# Shaping an antibody against a bacterial carrier domain

The target is a carrier domain-containing protein from bacteria, and the sequence used may be just one domain of it.

Target sequence: MNDENLNKLTDVFRTLFNYPDLVLHDGLVAADVPGWDSFNHINLIINIEEEFGVQFTNDEVTKMQNIGDLKKILALKIPA

The binder is an antibody Fv, with each chain numbered sequentially as shown.

Starting design: VH: EVQLVESGGGLVKPGGSLRLSCAASGYTFTSYTIHWVRQAPGKGLEWIGYIYPAKENAHYNEKFKTRFTISVDKAKNSAYLQMNSLRAEDTAVYYCTRFNRDTTAFDYWGQGTLVTVSS VL: DIQMTQSPSSLSASVGDRVTITCRASEDIYGYLAWYQQKPGKVPKLLIYDASSLQTGVPSRFSGTGSGTDYTLTISSLQPEDVATYFCQQTVLIPYTFGQGTKLEIK

The two are predicted to dock like this:
């Protein structure tokens, strides 16, 4: 995933979770981010889909255990 | 030419309150989080919390959350640390500092203001 | 919370010596590590960000390396003005945490 797309993804997280200095390292999990509950998880997925013009399957969402997983799945869906 | 200038430190008795000020200049105040960090005499650095002026939201180290409040006045380009129920262990130099998310570090520090809590 | 442990707590070295200070995090911090210098009676000053990037205006004798949980600050040739306490800090997650400091003296 290139730097421009990583910056876009980071901005989605920072805005949604009101955490302006958040960094997206591969080990980041929901417990690390205040306010990341099931409601905001759904909103996060929707905002990512809109930002990148992609759609995640239910299987893909279920397999996202950390930000590293999200980055991998997203990279497969956006054009190179 | 980025400057952060703390003020409001002094001697206060245990149980007292004190409000510290941090005047910022030389940059777009709303673009950076402002953090408070303290250093007890001869000791290390301890992070207190931050405020994001653009949204006026604050976040605290849990250790201080019940006694300390961070606020901002965007018109004055200033942040504040309100400290209540002060104790001897709160004696420290208090710094305000700016976090730069591009370098992920505190790039500018104020000169500090000394708070002494003593009977 | 991520704990940061520095080694050594203090050291003495001669002008011209190579000095190494280490910092260990209690968990992976993914290279989000800063080093600060605090000279006696002065405020902290940023030296290194992102583990290895030199802040503007900092002499090139300072360098940083490391990854995962283990990070190192090196002064290649100690100068008299380098007498200070050095702190590491993780910048990966709030609450931000600092190492306890390493006091460097000239012998």
């Amino acid at each position: 995933m290139n730097d421009e797309n990583l910056n876009k993804l980071t901005d989605v997280f920072r805005t949604l979770f009101n955490y302006p200095d958040l960094v997206l390292h591969d080990g980041l999990v929901a417990a690390d981010v205040p306010g990341w509950d099931s409601f905001n998880h759904i909103n996060l997925i929707i905002n990512i889909e809109e930002e990148f013009g992609v759609q995640f399957t239910n299987d893909e969402v279920t397999k996202m255990q950390n930000i590293g997983d999200l980055k991998k799945i997203l990279a497969l869906k956006i054009p190179a | 030419e980025v400057q952060l200038v703390e003020s409001g430190g002094g001697l206060v008795k245990p149980g007292g309150s004190l409000r510290l000020s941090c005047a910022a200049s030389g940059y777009t105040f709303t673009s950076y989080t402002i953090h408070w960090v303290r250093q007890a005499p001869g000791k290390g650095l301890e992070w207190i919390g931050y405020i994001y002026p653009a949204k006026e939201n604050a976040h605290y180290n849990e250790k201080f959350k019940t006694r300390f409040t961070i606020s901002v006045d965007k018109a004055k380009n200033s942040a504040y640390l309100q400290m209540n129920s002060l104790r001897a262990e709160d004696t420290a130099v208090y710094y305000c500092t700016r976090f730069n998310r591009d370098t992920t570090a505190f790039d500018y520090w104020g000169q500090g203001t000394l708070v002494t809590v003593s009977s | 919370d991520i704990q940061m442990t520095q080694s050594p707590s203090s050291l003495s070295a001669s002008v011209g010596d190579r000095v190494t200070i280490t910092c260990r995090a209690s968990e992976d911090i993914y290279g989000y590590l800063a080093w600060y210098q605090q000279k006696p009676g002065k405020v902290p000053k940023l030296l290194i960000y992102d583990a290895s990037s030199l802040q503007t205006g900092v002499p090139s004798r300072f360098s940083g390396t490391g990854s995962g949980t283990d990070y190192t600050l090196t002064i290649s040739s100690l100068q008299p003005e380098d007498v200070a306490t050095y702190f590491c800090q993780q910048t990966v997650l709030i609450p931000y945490t600092f190492g306890q400091g390493t006091k460097l003296e000239i012998k």

The target's site is mostly loop, including the stretch from Asn18 to Pro20, Asp21, Val23 and His25, along with Pro34. Helices contribute Arg14, Phe17 and Asp32.

All structures and binding effects here are computed predictions, not experimental findings. Each variant is built on the current lead, initially the starting design, and compared with it.

## 1. Heavy-chain Y52Q/F99M

Problem: Heavy-chain Tyr52 rests against the target's Pro20, and heavy-chain Phe99 against its Asp21. Can flexible side chains replace both rings?

Solution: The variant ranks far lower and is dropped. No reliable bound structure emerges. The flat rings may support the target's loop in a way that glutamine and methionine cannot.

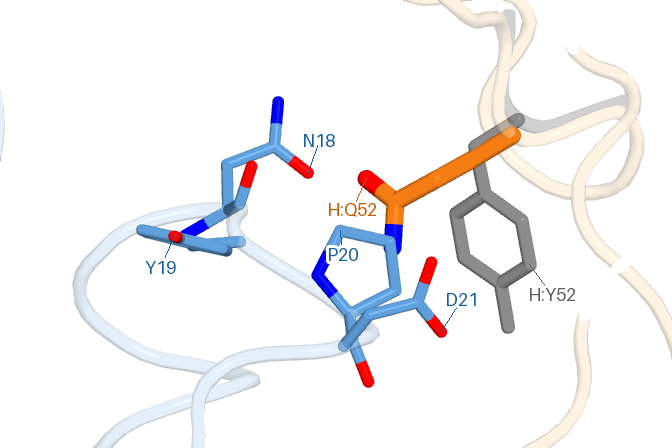
Heavy-chain Y52Q overlaid on the lead's pose near target Asn18 to Asp21, with the old side chain gray, the new one orange and target residues blue. Only one of the repeated predictions is pictured each time, with dashes for its possible hydrogen bonds; a bond that most other predictions lack is treated as absent in the text.

## 2. Heavy-chain Y50N and light-chain Y32N

Problem: Heavy-chain Tyr50 contacts the target's Pro20, and light-chain Tyr32 its Val23. What happens when both shrink to asparagine?

Solution: Computed binding goes down, so the lead stays. Light-chain Asn32 still reaches target Val23, which light-chain Val92 now also touches. However, heavy-chain Asn50 loses target Pro20 and only grazes Asp21, while heavy-chain Arg101 loses its salt bridge to that aspartate. Uncovering the proline is a plausible cost.

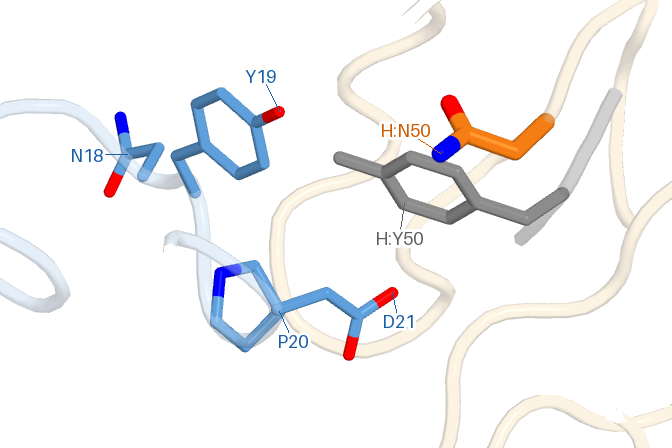
Heavy-chain Y50N beside target Asn18 to Asp21.

## 3. Heavy-chain K55Q/F99K

Problem: Heavy-chain Lys55 brushes the target's Thr15 and Asn18, while heavy-chain Phe99 meets its Asp21. Does it help to move a positive charge toward that acid?

Solution: The pair is computed to be strongly unfavorable and is discarded. Its placement is too uncertain to show a salt bridge. Lysine may be a poor substitute for the ring, even beside an opposite charge.

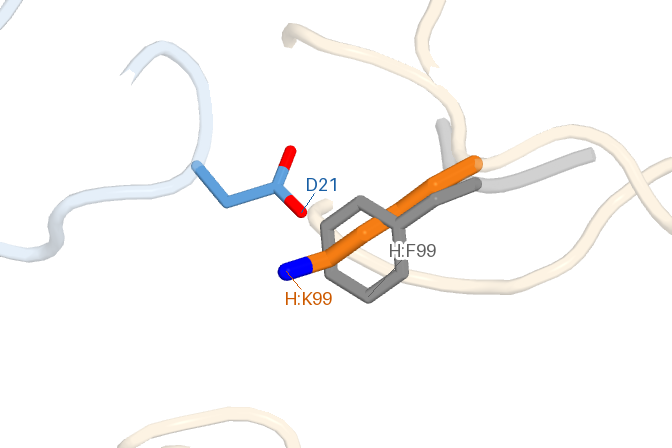
Heavy-chain F99K with target Asp21.

## 4. Heavy-chain H35R/Y52W

Problem: Heavy-chain His35 makes marginal contact with the target's Asp21, and heavy-chain Tyr52 lies against its Pro20. Is there room for larger residues?

Solution: This variant ranks far below the lead and is set aside, with no dependable docking. Crowding is possible, but either change could be responsible.

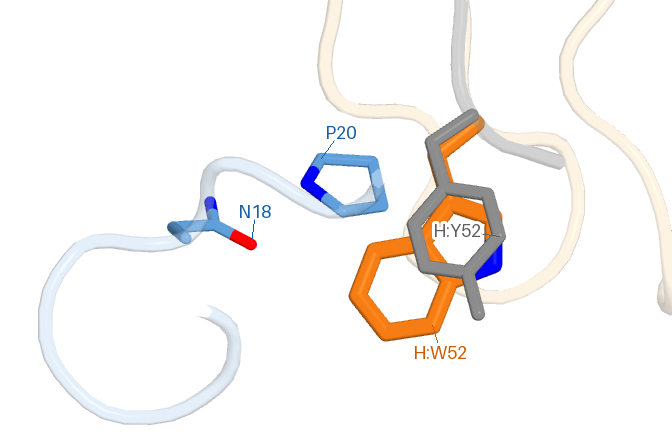
Heavy-chain Y52W overlaid on the lead's pose near target Asn18 and Pro20.

## 5. Heavy-chain Y52R and light-chain Y30F

Problem: Heavy-chain Tyr52 meets the target's Pro20, and light-chain Tyr30 its His25. How does the design respond when one gains a charge and the other loses its hydroxyl?

Solution: Computed binding falls sharply, and neither change is kept. The complex is unresolved. Arginine in place of a ring is the more drastic swap, though the hydroxyl may matter too.

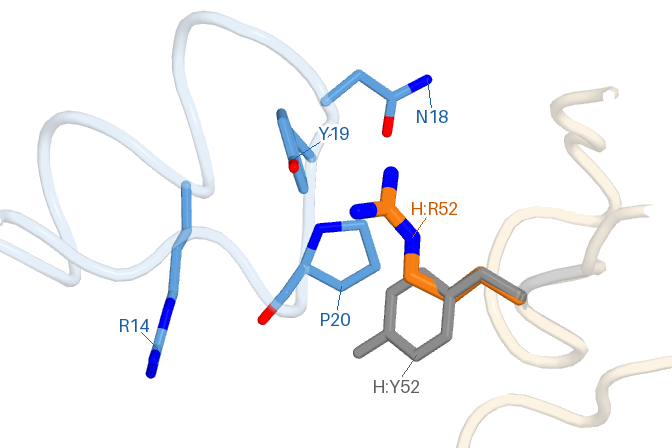
Heavy-chain Y52R overlaid on the lead's pose near target Arg14 and Asn18 to Pro20.

## 6. Light-chain Y32V/I94R

Problem: Light-chain Tyr32 touches the target's Val23. Light-chain Ile94 sits against the target's Tyr19 and hydrogen-bonds to it through the binder's backbone. Will valine and arginine serve?

Solution: The lead stays, as the variant ranks much lower and has no trustworthy pose. Arginine retains the backbone group, so the trouble may be lost hydrophobic contact at either position.

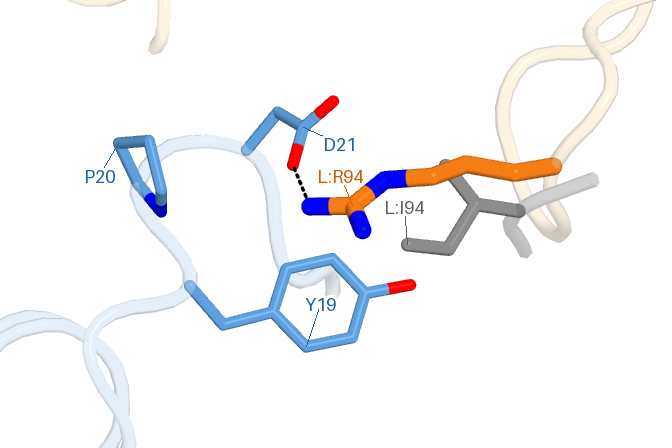
Light-chain I94R beside target Tyr19, Pro20 and Asp21.

## 7. Heavy-chain T33V/N57F

Problem: Heavy-chain Thr33 touches the target's Pro20 and Asp21, hydrogen-bonding to the latter. Heavy-chain Asn57 bonds to the backbone of target Asn18. What if both become nonpolar?

Solution: The swap is computed to be very unfavorable and is abandoned. No clear binding mode remains. Valine has threonine's shape but no hydroxyl to offer the aspartate, and phenylalanine may be too bulky.

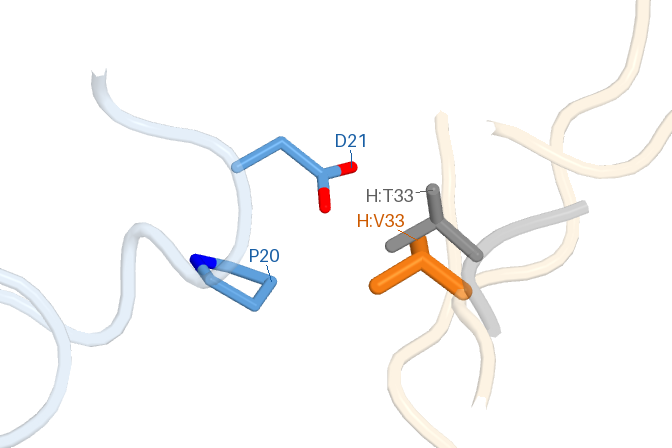
Heavy-chain T33V with target Pro20 and Asp21.

## 8. Heavy-chain T33V/Y52N

Problem: Heavy-chain Thr33 and Tyr52 both touch the target's Pro20, and the threonine bonds to its Asp21. How does valine fare with a small polar neighbor?

Solution: Computed binding drops steeply, leaving the lead in place. The antibody cannot be positioned with confidence. Losing a hydrogen bond and a ring together probably weakens its hold on the loop.

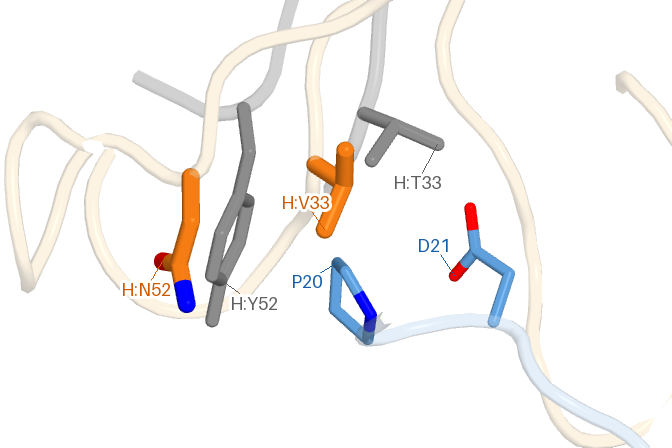
Heavy-chain T33V/Y52N beside target Pro20 and Asp21.

## 9. Light-chain Y30V/Y32R

Problem: Light-chain Tyr30 and Tyr32 cover the target's His25 and Val23, respectively. Does this side of the interface need its rings?

Solution: The variant ranks far lower and goes no further. Without a settled structure, we can only infer that valine is too short or that arginine suits the nonpolar contact poorly.

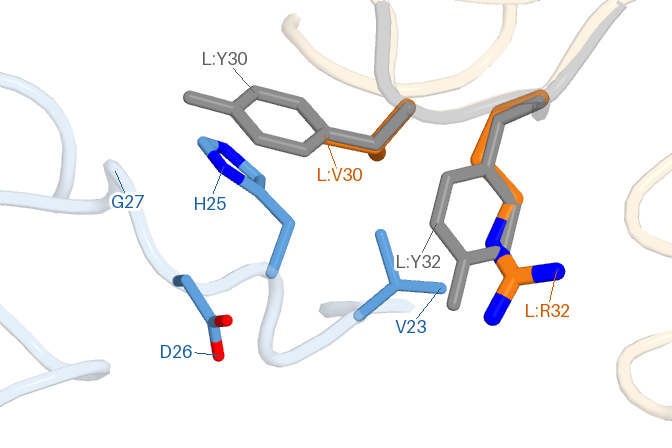
Light-chain Y30V/Y32R overlaid on the lead's pose near target Val23, His25, Asp26 and Gly27.

## 10. Heavy-chain H35K and light-chain Y96R

Problem: Heavy-chain His35 and light-chain Tyr96 each skim the target's Asp21. Can two positive residues make more of that proximity?

Solution: Both are discarded, since the pair is computed to be highly unfavorable. The predicted arrangement is unreliable. These positions typically lie where the antibody chains meet, so burying two charges there could be costly.

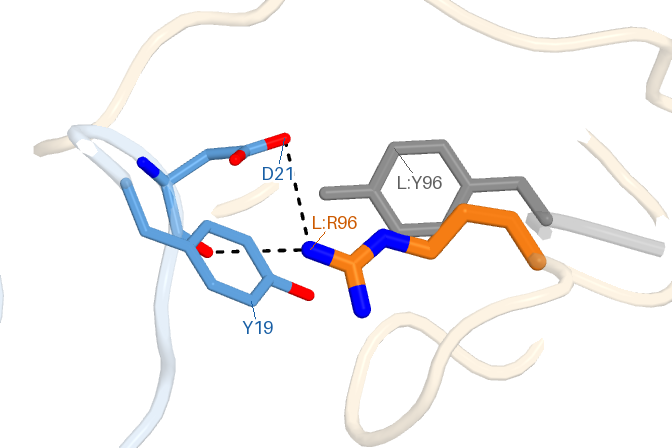
Light-chain Y96R near target Tyr19 and Asp21.

## 11. Heavy-chain T33R/F99R

Problem: Heavy-chain Thr33 and Phe99 both contact the target's Asp21, with the threonine supplying a hydrogen bond. What do two arginines do here?

Solution: Computed binding goes far down, and the lead is unchanged. No convincing complex forms. The space around the aspartate may be too tight for long, mutually repelling side chains.

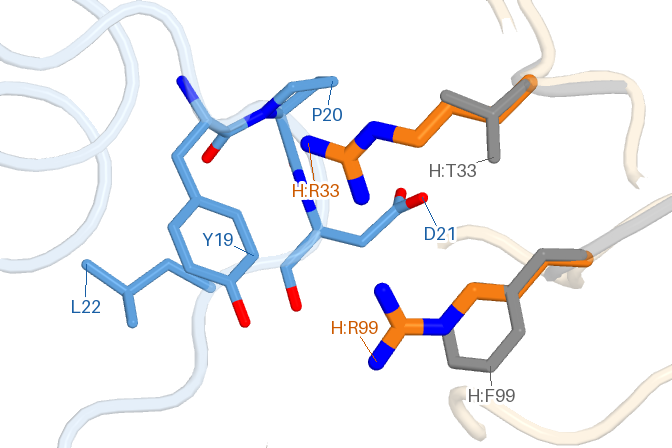
Heavy-chain T33R/F99R overlaid on the lead's pose near target Tyr19 to Leu22.

## 12. Heavy-chain Y50R/Y52N

Problem: Heavy-chain Tyr50 and Tyr52 both lie against the target's Pro20. Can polar side chains take over?

Solution: The variant ranks much lower and is not kept. Its docking is uncertain. Proline often nestles against aromatic faces, and removing both probably takes away that seat.

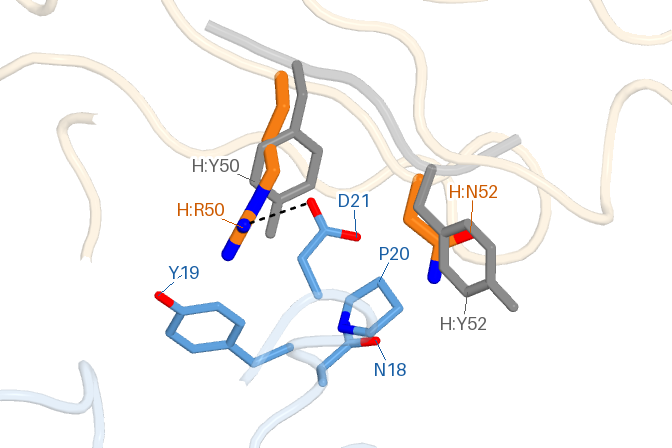
Heavy-chain Y50R/Y52N beside target Asn18 to Asp21.

## 13. Heavy-chain R101I and light-chain V92I

Problem: Heavy-chain Arg101 forms a salt bridge with the target's Asp21 and bonds to its Pro20 backbone, but lies near its positive Arg14. Light-chain Val92 touches target His25. What does isoleucine do at both positions?

Solution: The variant ranks higher and becomes the current lead. Heavy-chain Ile101 rests against target Arg14 and Asp21, light-chain Ile92 keeps the contact with target His25, and heavy-chain His59 now meets target Pro34. Relief from charge repulsion may outweigh the lost polar bonds, although the larger light-chain residue could also contribute.

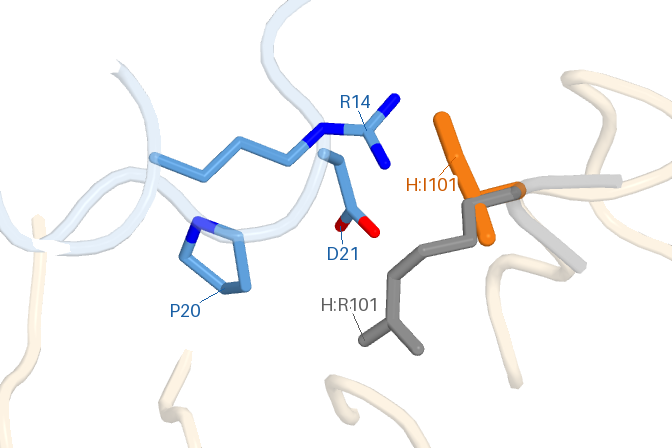
Heavy-chain R101I with target Arg14, Pro20 and Asp21.

## 14. Heavy-chain A54S/N57G

Problem: Heavy-chain Ala54 has no consistent target contact, while heavy-chain Asn57 bonds to the backbone of target Asn18. What follows from adding a hydroxyl to one and removing the other's side chain?

Solution: Computed binding goes up, and both changes join the lead. Heavy-chain Ser54 makes no lasting contact, and heavy-chain Gly57 only grazes target Asn18. However, heavy-chain His59 gains hydrogen bonds to the backbone of target Phe17 and Asn18, and light-chain Ile92 reaches target Val23. Glycine may let the loop settle closer, though its effect is not separated from serine's.

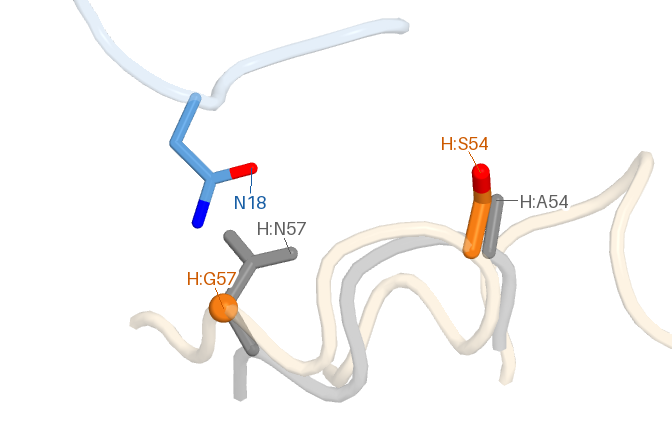
Heavy-chain A54S/N57G near target Asn18.

## 15. Heavy-chain Y50F/T104P

Problem: In the current lead, heavy-chain Tyr50 touches the target's Pro20 and bonds to its Asn18 backbone. Heavy-chain Thr104 has no regular target contact. How do phenylalanine and proline compare?

Solution: The pair is computed to be favorable and is carried forward. Heavy-chain Phe50 gives up the hydrogen bond but lies against target Tyr19 as well as Pro20, suggesting that the ring matters more than the hydroxyl. Heavy-chain Thr33 loses some close contact with target Asp21. Heavy-chain Pro104 forms no steady contact and might stiffen its loop, which the contacts cannot confirm.

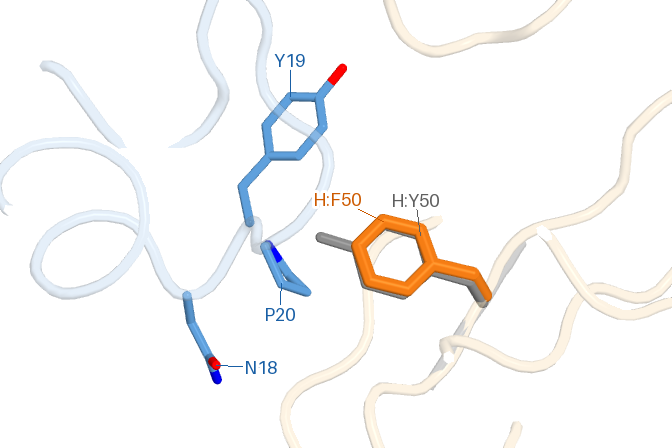
Heavy-chain Y50F beside target Asn18, Tyr19 and Pro20.

## The resulting design

Variant 15 is the best overall. It carries heavy-chain Y50F/A54S/N57G/R101I/T104P and light-chain V92I, ranks far higher than the start, and has a confidently predicted interface.

Final design: VH: EVQLVESGGGLVKPGGSLRLSCAASGYTFTSYTIHWVRQAPGKGLEWIGFIYPSKEGAHYNEKFKTRFTISVDKAKNSAYLQMNSLRAEDTAVYYCTRFNIDTPAFDYWGQGTLVTVSS VL: DIQMTQSPSSLSASVGDRVTITCRASEDIYGYLAWYQQKPGKVPKLLIYDASSLQTGVPSRFSGTGSGTDYTLTISSLQPEDVATYFCQQTILIPYTFGQGTKLEIK

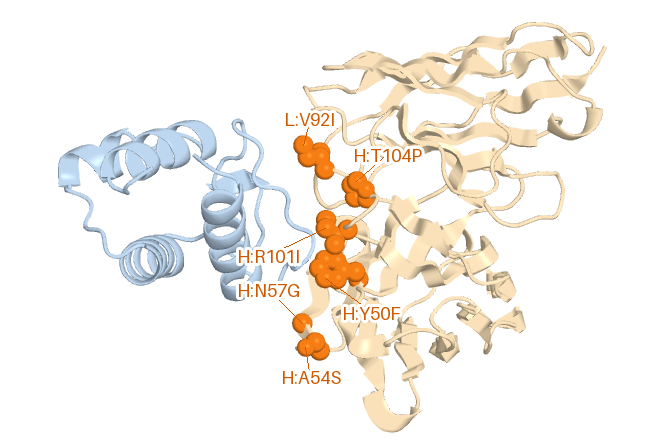
The final complex, with the target pale blue, the binder pale orange and side chains that differ from the start as orange spheres.

## What this target wants

Changes came in pairs, so preferences at single positions remain inferences.

Around the target's Tyr19 and Pro20, the predictions favor aromatic and hydrophobic contact from heavy-chain Phe50 and Tyr52 and light-chain Ile94. For its Asp21, they favor neutral neighbors: a hydrogen bond from heavy-chain Thr33, flanked by heavy-chain Phe99 and Ile101.

Glycine at heavy-chain position 57 accompanies bonds from heavy-chain His59 to the target's Phe17 and Asn18 backbone. Light-chain Tyr30, Tyr32 and Ile92 cover target Val23 and His25, with the first tyrosine also bonding to the target's Gly27 backbone. Light-chain Leu93 meets target Asp32.

The predictions disfavor trading the contacting rings for small or charged residues, removing the hydroxyl at heavy-chain position 33, and crowding target Asp21 with lysine or arginine. They also suggest keeping positive charge away from target Arg14.